The target was a protein tyrosine phosphatase.

Target sequence: MVCLGNICRSPLAEGILASKLDPTKFEVDSAGTAGYHVGALPDKRSIAIAKQYGLDITYQRSRKFVKSDFQTFDYIFAMDQSNYDNILALAEMETDQAKIHMILNQITPNSNAEVPDPYYGGDQGFENVYRMLEEACSIFAEKIS

Starting minibinder sequence: SAVMMRIPSDRQGVEFLEREIRHAERLIAEAEAQGGSAEIRELLRLFKARRRYLRRALAIARRIYRRRQAQ

Computed backbone of the complex, before any changes:
Amino acid sequence: MVCLGNICRSPLAEGILASKLDPTKFEVDSAGTAGYHVGALPDKRSIAIAKQYGLDITYQRSRKFVKSDFQTFDYIFAMDQSNYDNILALAEMETDQAKIHMILNQITPNSNAEVPDPYYGGDQGFENVYRMLEEACSIFAEKIS
Amino acid sequence: SAVMMRIPSDRQGVEFLEREIRHAERLIAEAEAQGGSAEIRELLRLFKARRRYLRRALAIARRIYRRRQAQ
Repeated sequence: MVCLGNICRSPLAEGILASKLDPTKFEVDSAGTAGYHVGALPDKRSIAIAKQYGLDITYQRSRKFVKSDFQTFDYIFAMDQSNYDNILALAEMETDQAKIHMILNQITPNSNAEVPDPYYGGDQGFENVYRMLEEACSIFAEKIS
Repeated sequence: SAVMMRIPSDRQGVEFLEREIRHAERLIAEAEAQGGSAEIRELLRLFKARRRYLRRALAIARRIYRRRQAQ
């Protein structure tokens, strides 16, 4: 399998969302559904685009989503439909299922729009992903305010 | 891959959960008004499950918040 777990998109989403919330009050985390990169830093291109926008995501280490995450977290935002389906497969209770959202539905409700995988795009692909995630995270963070 | 967040059990978190419940109630009402395609029924099931979860989360958050105020 050449296509690996997402070290590109969700680390950006974590860094962006965390930057918009009081860190003494909110716990924000990210995880992959495949587990292929457990313990890895985010993709260096994600680190670079985050730094360009003033964020340091190098503290993050990739981890696999686990069932206990349904107990720890109230909102779970998937990057694309494949991520959503893989997380849904681990949900044993209907109320666990209710925590799972497509992240771009924050921008366009009920669209199930996907954050594209920027791995094969140039630097513009990472810029585009950053802007999508920035908008979605801003909308959600404003709701919490 | 996913990004995840826990809602704090303070005034901000309580008020957020209250707003999210009202939003879910609006979505439920809109879906009920549209009537019964299979797609609408599945959305309605999801929205009701979200309302149920949010109500439980709010009850817990209110209990914790009140306990902290009493200290």

All structures were computed, and every binding outcome is a prediction drawn from a modeled interface, not a measurement.

## Step 1: I64R

In predicted binding, the I64R variant was impaired relative to the starting design, which remained the baseline. Position 64, in binder helix 2, had no stable contact with the target as either isoleucine or arginine. Elsewhere, binder R19 lost its hydrogen bond to the backbone of target S145, and binder R50 lost its hydrogen bond to target H101. The effect may have been indirect, as no local contact explained it.

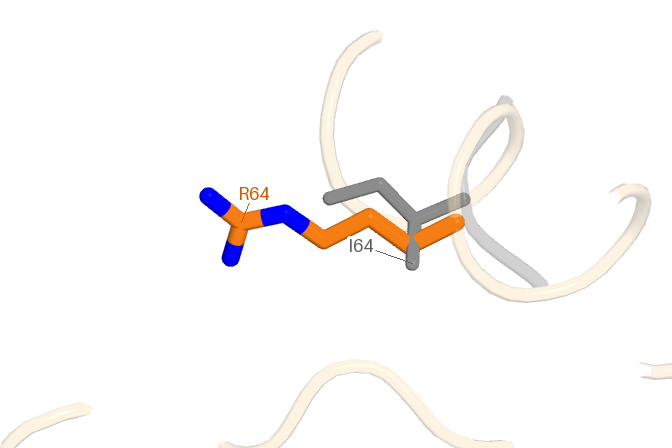
Close-up of I64R, with the old side chain gray and the new one orange; target residues, otherwise blue, are too distant to be drawn. Each close-up shows one of several predicted models, with close polar atoms joined by dashes; the discussion ignores those that don't recur across predictions.

## Step 2: G13A

With G13A installed, the design was predicted to be a far superior binder, and it became the baseline. The glycine in helix 1 had no stable target contact, and the alanine only grazed target T24. Binder M5 gained packing against target Y75, and binder F16 against target E27. Binder I7 moved its packing from target D74 and Y75 to F26, while binder D10 lost its salt bridge to target K25.

Alanine favors a helix more than glycine does. The added methyl group may have steadied helix 1 and favored a different seating on the target, since its own light contact seemed too small to explain the gain.

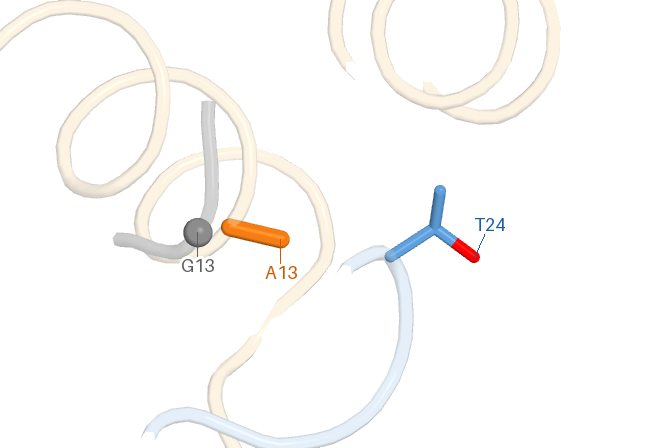
G13A beside target T24, with the old binder laid onto the new pose.

## Step 3: A57L

The predicted grip of the A57L variant loosened sharply, and the mutation was dropped. The alanine in helix 2 had lightly touched target P23 and T24. The leucine variant could not be placed reliably on the target, so its contacts were unknown. The larger side chain may not have fitted beside this target loop.

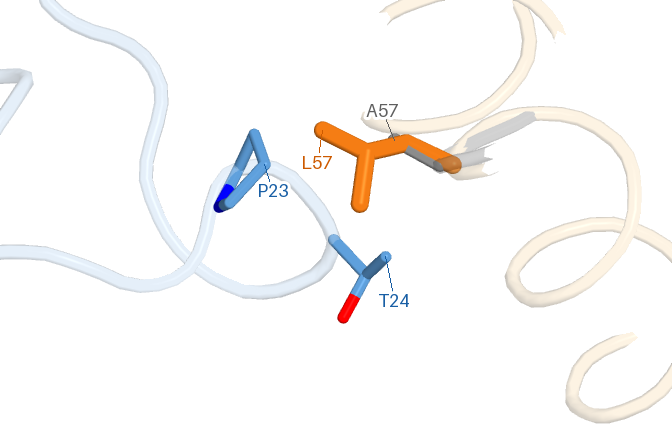
A57L near target P23 and T24, with the variant laid onto the earlier design's pose.

## Step 4: P8L

The P8L variant was predicted to bind more strongly than the baseline, and G13A+P8L was carried forward. The proline, in the loop after the binder's strand, had rested against target K25 and F26. Leucine kept those contacts, added packing against target E27 and formed a backbone-to-backbone hydrogen bond with target K25. Binder A13 also settled against target T24, although packing was lost between binder M4 and target A31 and D69, and between binder Y53 and target P23.

Proline lacks a backbone amide hydrogen, so replacing it plausibly extended the strand pairing. This step did not separate that effect from the packing of the leucine side chain.

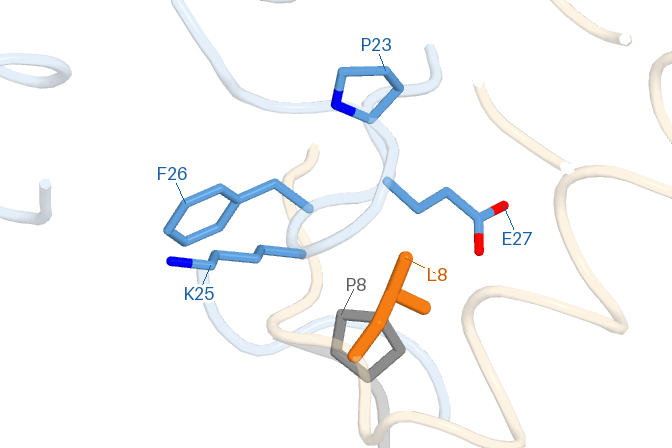
P8L with target P23, K25, F26 and E27.

## Step 5: R19M

After R19M, the modeled complex stayed about as stable as before, and the baseline was kept. The arginine in helix 1 had formed a salt bridge with target E27, which the uncharged methionine only brushed. That ion pair apparently added little, perhaps because binder R6 also paired with the same glutamate.

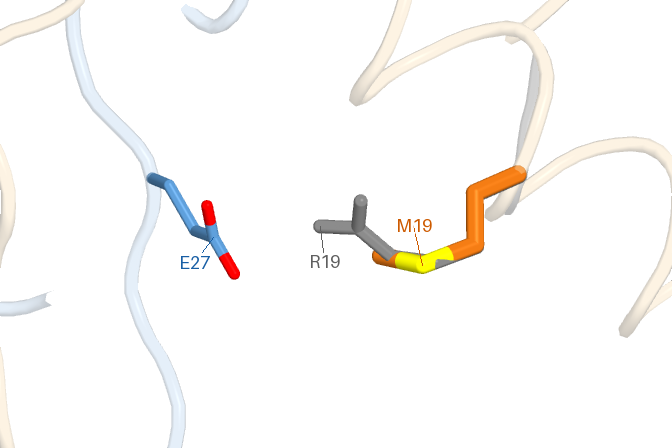
R19M beside target E27.

## Step 6: I7R

With I7R, the binder was predicted to hold the target about as firmly, and the mutation was not adopted. At this strand position, both residues lay against target F26 and hydrogen-bonded through their backbone to target D74. Arginine added a hydrogen bond to the backbone of target I144, without evident benefit. Its long aliphatic stem probably stood in for the isoleucine.

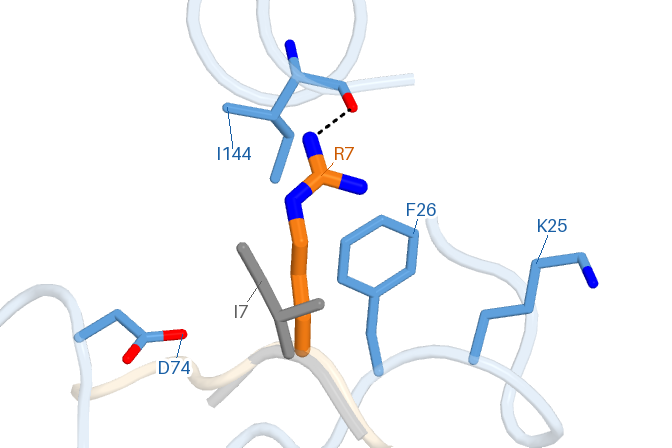
I7R with target K25, F26, D74 and I144.

## Step 7: M5V

In predicted binding, the M5V variant was essentially unchanged, so methionine stayed. In the binder's strand, it had packed against target F26, Y75, F140 and I144. Valine exchanged target I144 for L17 and preserved the backbone hydrogen bonds with target D74 and Y75, while binder I7 gained packing against target D74. This hydrophobic patch appeared to accept either a flexible side chain or a shorter, branched one well suited to strands.

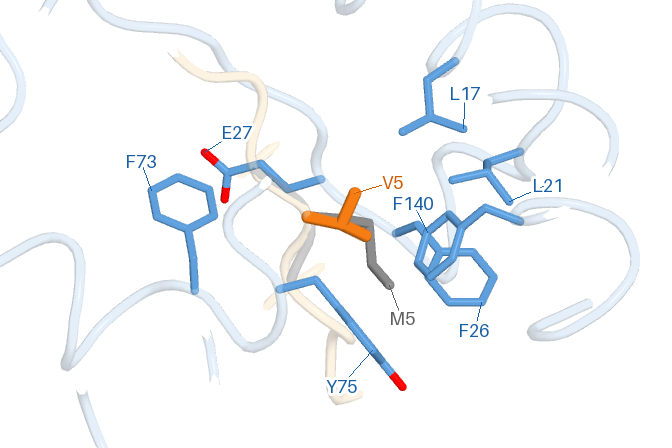
M5V among target L17, L21, F26, E27, F73, Y75 and F140.

## Step 8: L27M

With L27M installed, the design was computed to be a roughly equivalent binder, and the baseline stood. Leucine and methionine at this helix 1 position both lay against target Y59. Exchanging nonpolar side chains of similar size presumably offered the aromatic ring much the same surface.

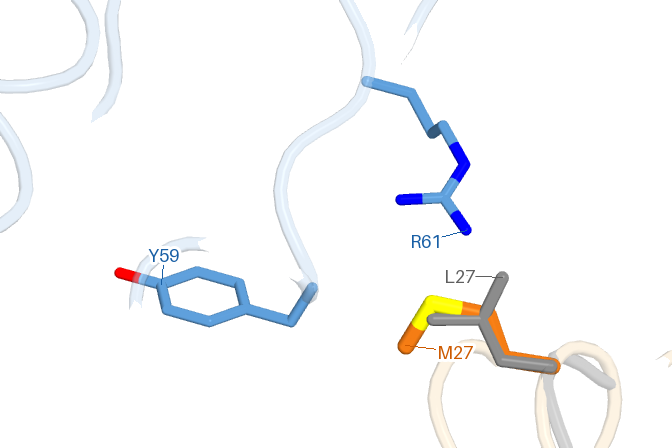
L27M with target Y59 and R61.

## Step 9: L46A

The predicted grip of the L46A variant neither tightened nor loosened appreciably, and leucine was retained. The leucine in helix 2 had packed against target D56, whereas alanine made only glancing contact with target D56 and T58. A salt bridge appeared between binder E42 and target K51. Either the lost packing mattered little or the new ion pair offset it.

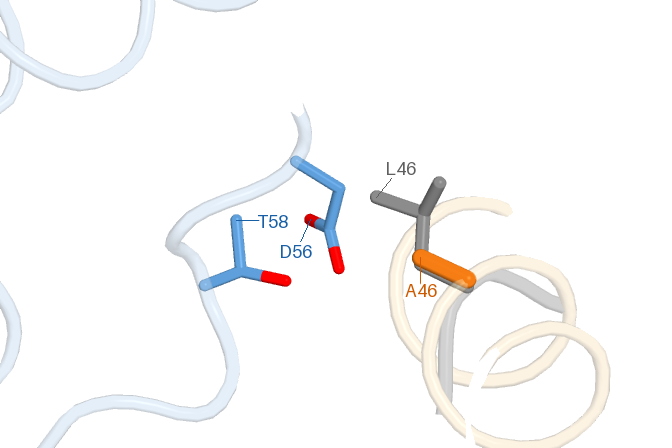
L46A with target D56 and T58.

## Step 10: L46N

The L46N variant was expected to bind about as strongly as the baseline and was not carried forward. Asparagine kept the packing against target D56 and added a hydrogen bond to it, and binder E42 again paired with target K51. An amide suits a neighboring aspartate, but competition from water may have left little net gain.

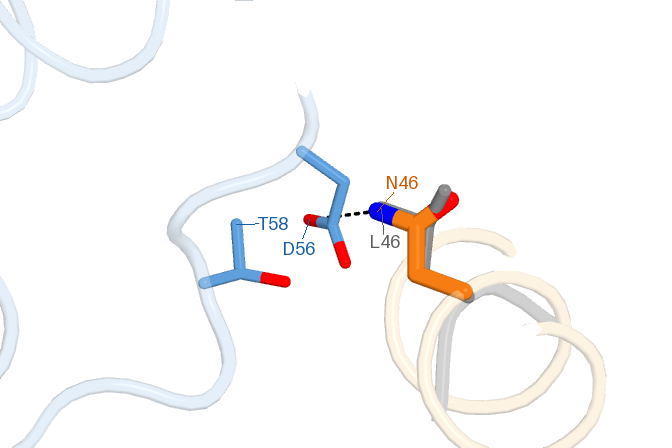
L46N with target D56 and T58.

## Step 11: L46T

Following L46T, the modeled complex remained about as strong, leaving the baseline in place. Threonine sat against target D56 as leucine had, with no new hydrogen bond. The salt bridge between binder E42 and target K51 did not appear, suggesting that a smaller residue here needed no such compensation.

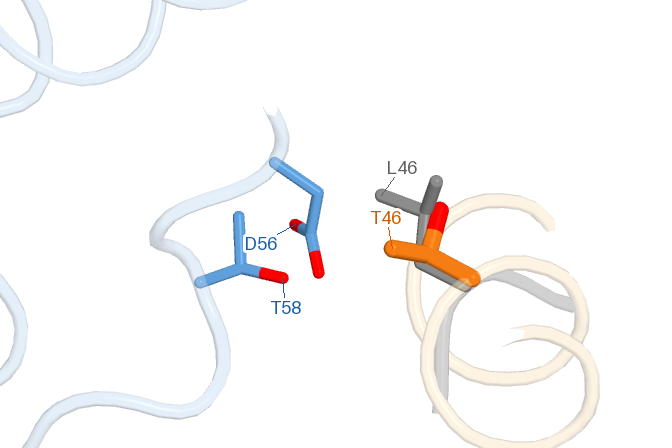
L46T beside target D56 and T58.

## Step 12: L46M

With L46M, the binder held the target about as firmly in the prediction, and the mutation was set aside. Methionine extended the packing from target D56 to T58 as well, and binder E42 formed the salt bridge with target K51. Extra nonpolar contact with this polar target loop seemed to be worth little.

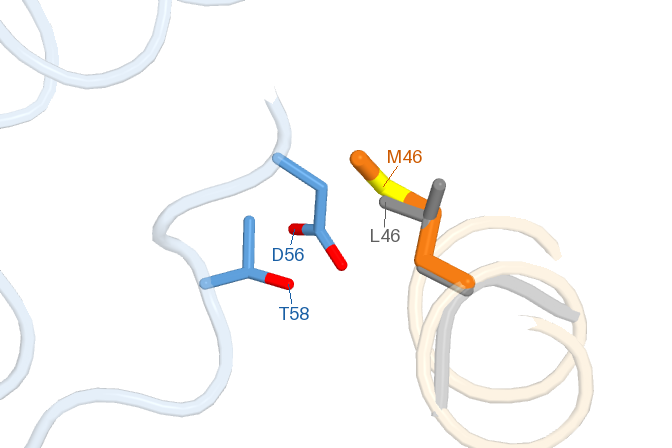
L46M beside target D56 and T58.

## Step 13: I60T

In computed binding, the I60T variant was effectively unchanged, and isoleucine was kept. Both residues packed against target T24 from helix 2. Threonine shares isoleucine's branching near the backbone, which may have sufficed to preserve the contact despite its smaller size and polar hydroxyl group.

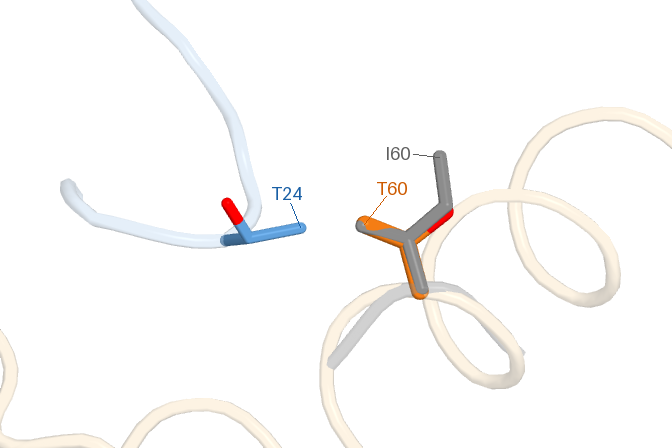
I60T beside target T24.

## Step 14: L46K

With L46K installed, the design was predicted to be a comparable binder and did not replace the baseline. Lysine, like leucine, rested against target D56, but it formed no salt bridge and brought its positive charge near target K51. Any repulsion was apparently mild, or balanced by the nearby aspartate.

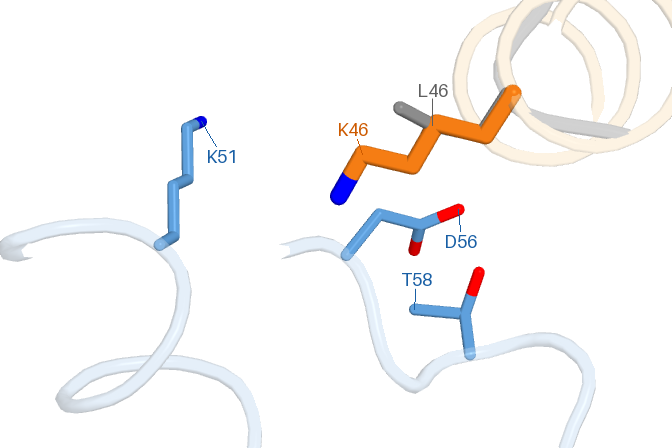
L46K with target K51, D56 and T58.

## Step 15: R6K

The modeled grip of the R6K variant was neither clearly tighter nor looser, so arginine stayed. Lysine preserved the strand's backbone hydrogen bond with target E27 and the packing against target T72 and F73. It lost arginine's salt bridge and packing with target E27, along with the hydrogen bond to the backbone of target T72. The backbone pairing and remaining packing therefore seemed more important than the guanidinium group.

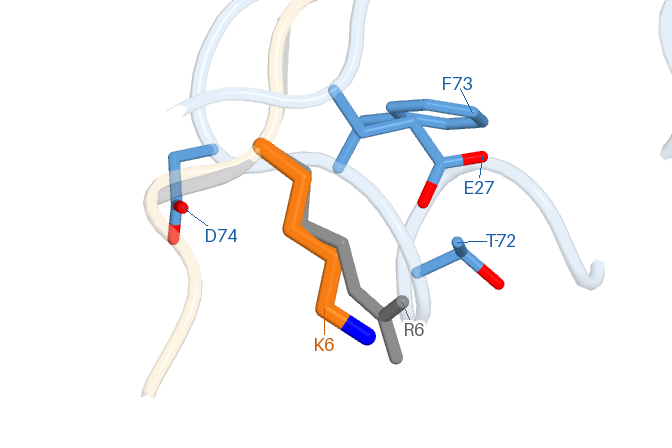
R6K with target E27, T72, F73 and D74.

## Step 16: Y53E

The Y53E variant was predicted to bind about as strongly as the baseline and was not retained. The tyrosine in helix 2 had only skimmed target P23, and glutamate made no lasting target contact. The position was probably too peripheral in this pose for the lost ring or added charge to matter.

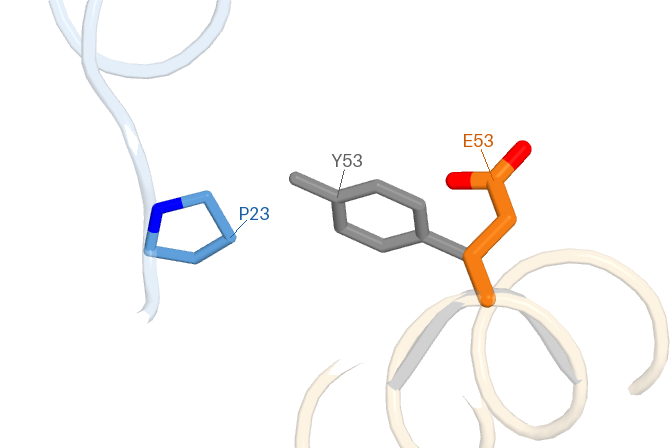
Y53E near target P23.

## Step 17: L27N

After L27N, the predicted strength of the complex stayed much as before, and the baseline was unchanged. Leucine's packing against target Y59 gave way to a hydrogen bond from asparagine to target R61. Nearby in helix 1, binder H23 lost its hydrogen bond to the backbone of target Y59. The changes may have canceled out, or this patch may have contributed little, which would also fit L27M.

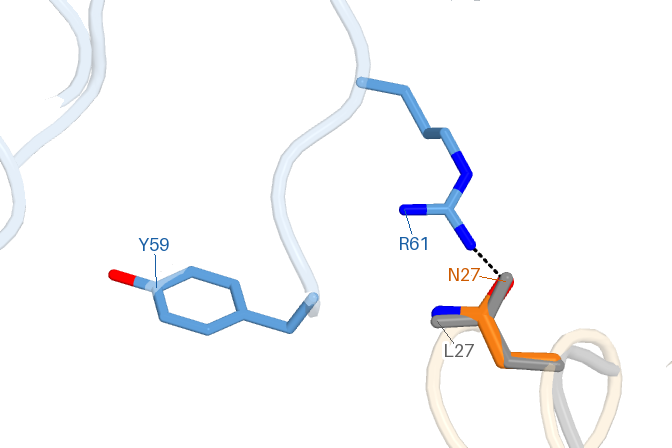
L27N with target Y59 and R61.

## Final design

The best design was G13A+P8L, which was predicted to bind far better than the starting design and had a confidently modeled interface.

Final sequence: SAVMMRILSDRQAVEFLEREIRHAERLIAEAEAQGGSAEIRELLRLFKARRRYLRRALAIARRIYRRRQAQ

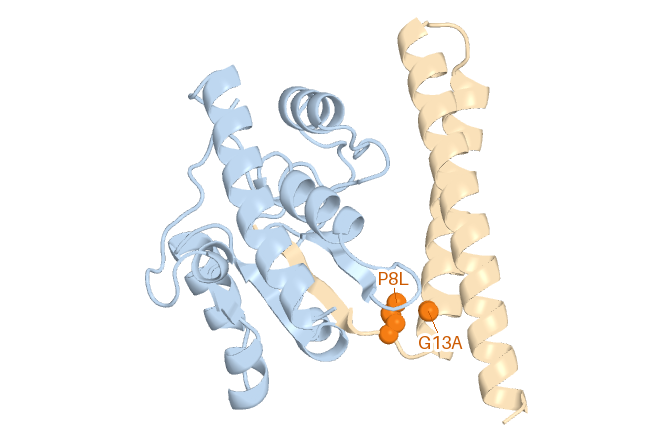
The whole final complex, with the target pale blue, the binder pale orange and the side chains changed by G13A+P8L as orange spheres.

## What the predictions favored

The favored design rested on an N-terminal strand and its flanking residues, binder positions 1 to 8, whose backbone paired with target K25, E27, D29 and A31 on one side and D74, Y75, F77 and M79 on the other. Nonpolar side chains supplied much of the packing: binder V3 against target A13, E14, F77 and M79, binder M4 against target residues including F65, F73 and I76, and binder M5 against target F26, Y75, F140 and I144. Positions 1 to 4 were never mutated, so their importance was inferred from contacts alone. Valine at 5, lysine at 6 and arginine at 7 were each tolerated, with the backbone hydrogen bonds intact.

The predictions preferred leucine to proline at binder position 8, where it offered both a backbone amide hydrogen and packing, and strongly preferred alanine to glycine at 13. Both residues lay along target T24 to E27. Helix positions 19, 27, 46, 53 and 60 accepted every replacement tried, and extra side-chain hydrogen bonds or salt bridges brought no clear predicted gain. The changes to avoid were added bulk at binder position 57, facing target P23 and T24, and arginine in place of binder I64, even though that position made no stable contact with the target.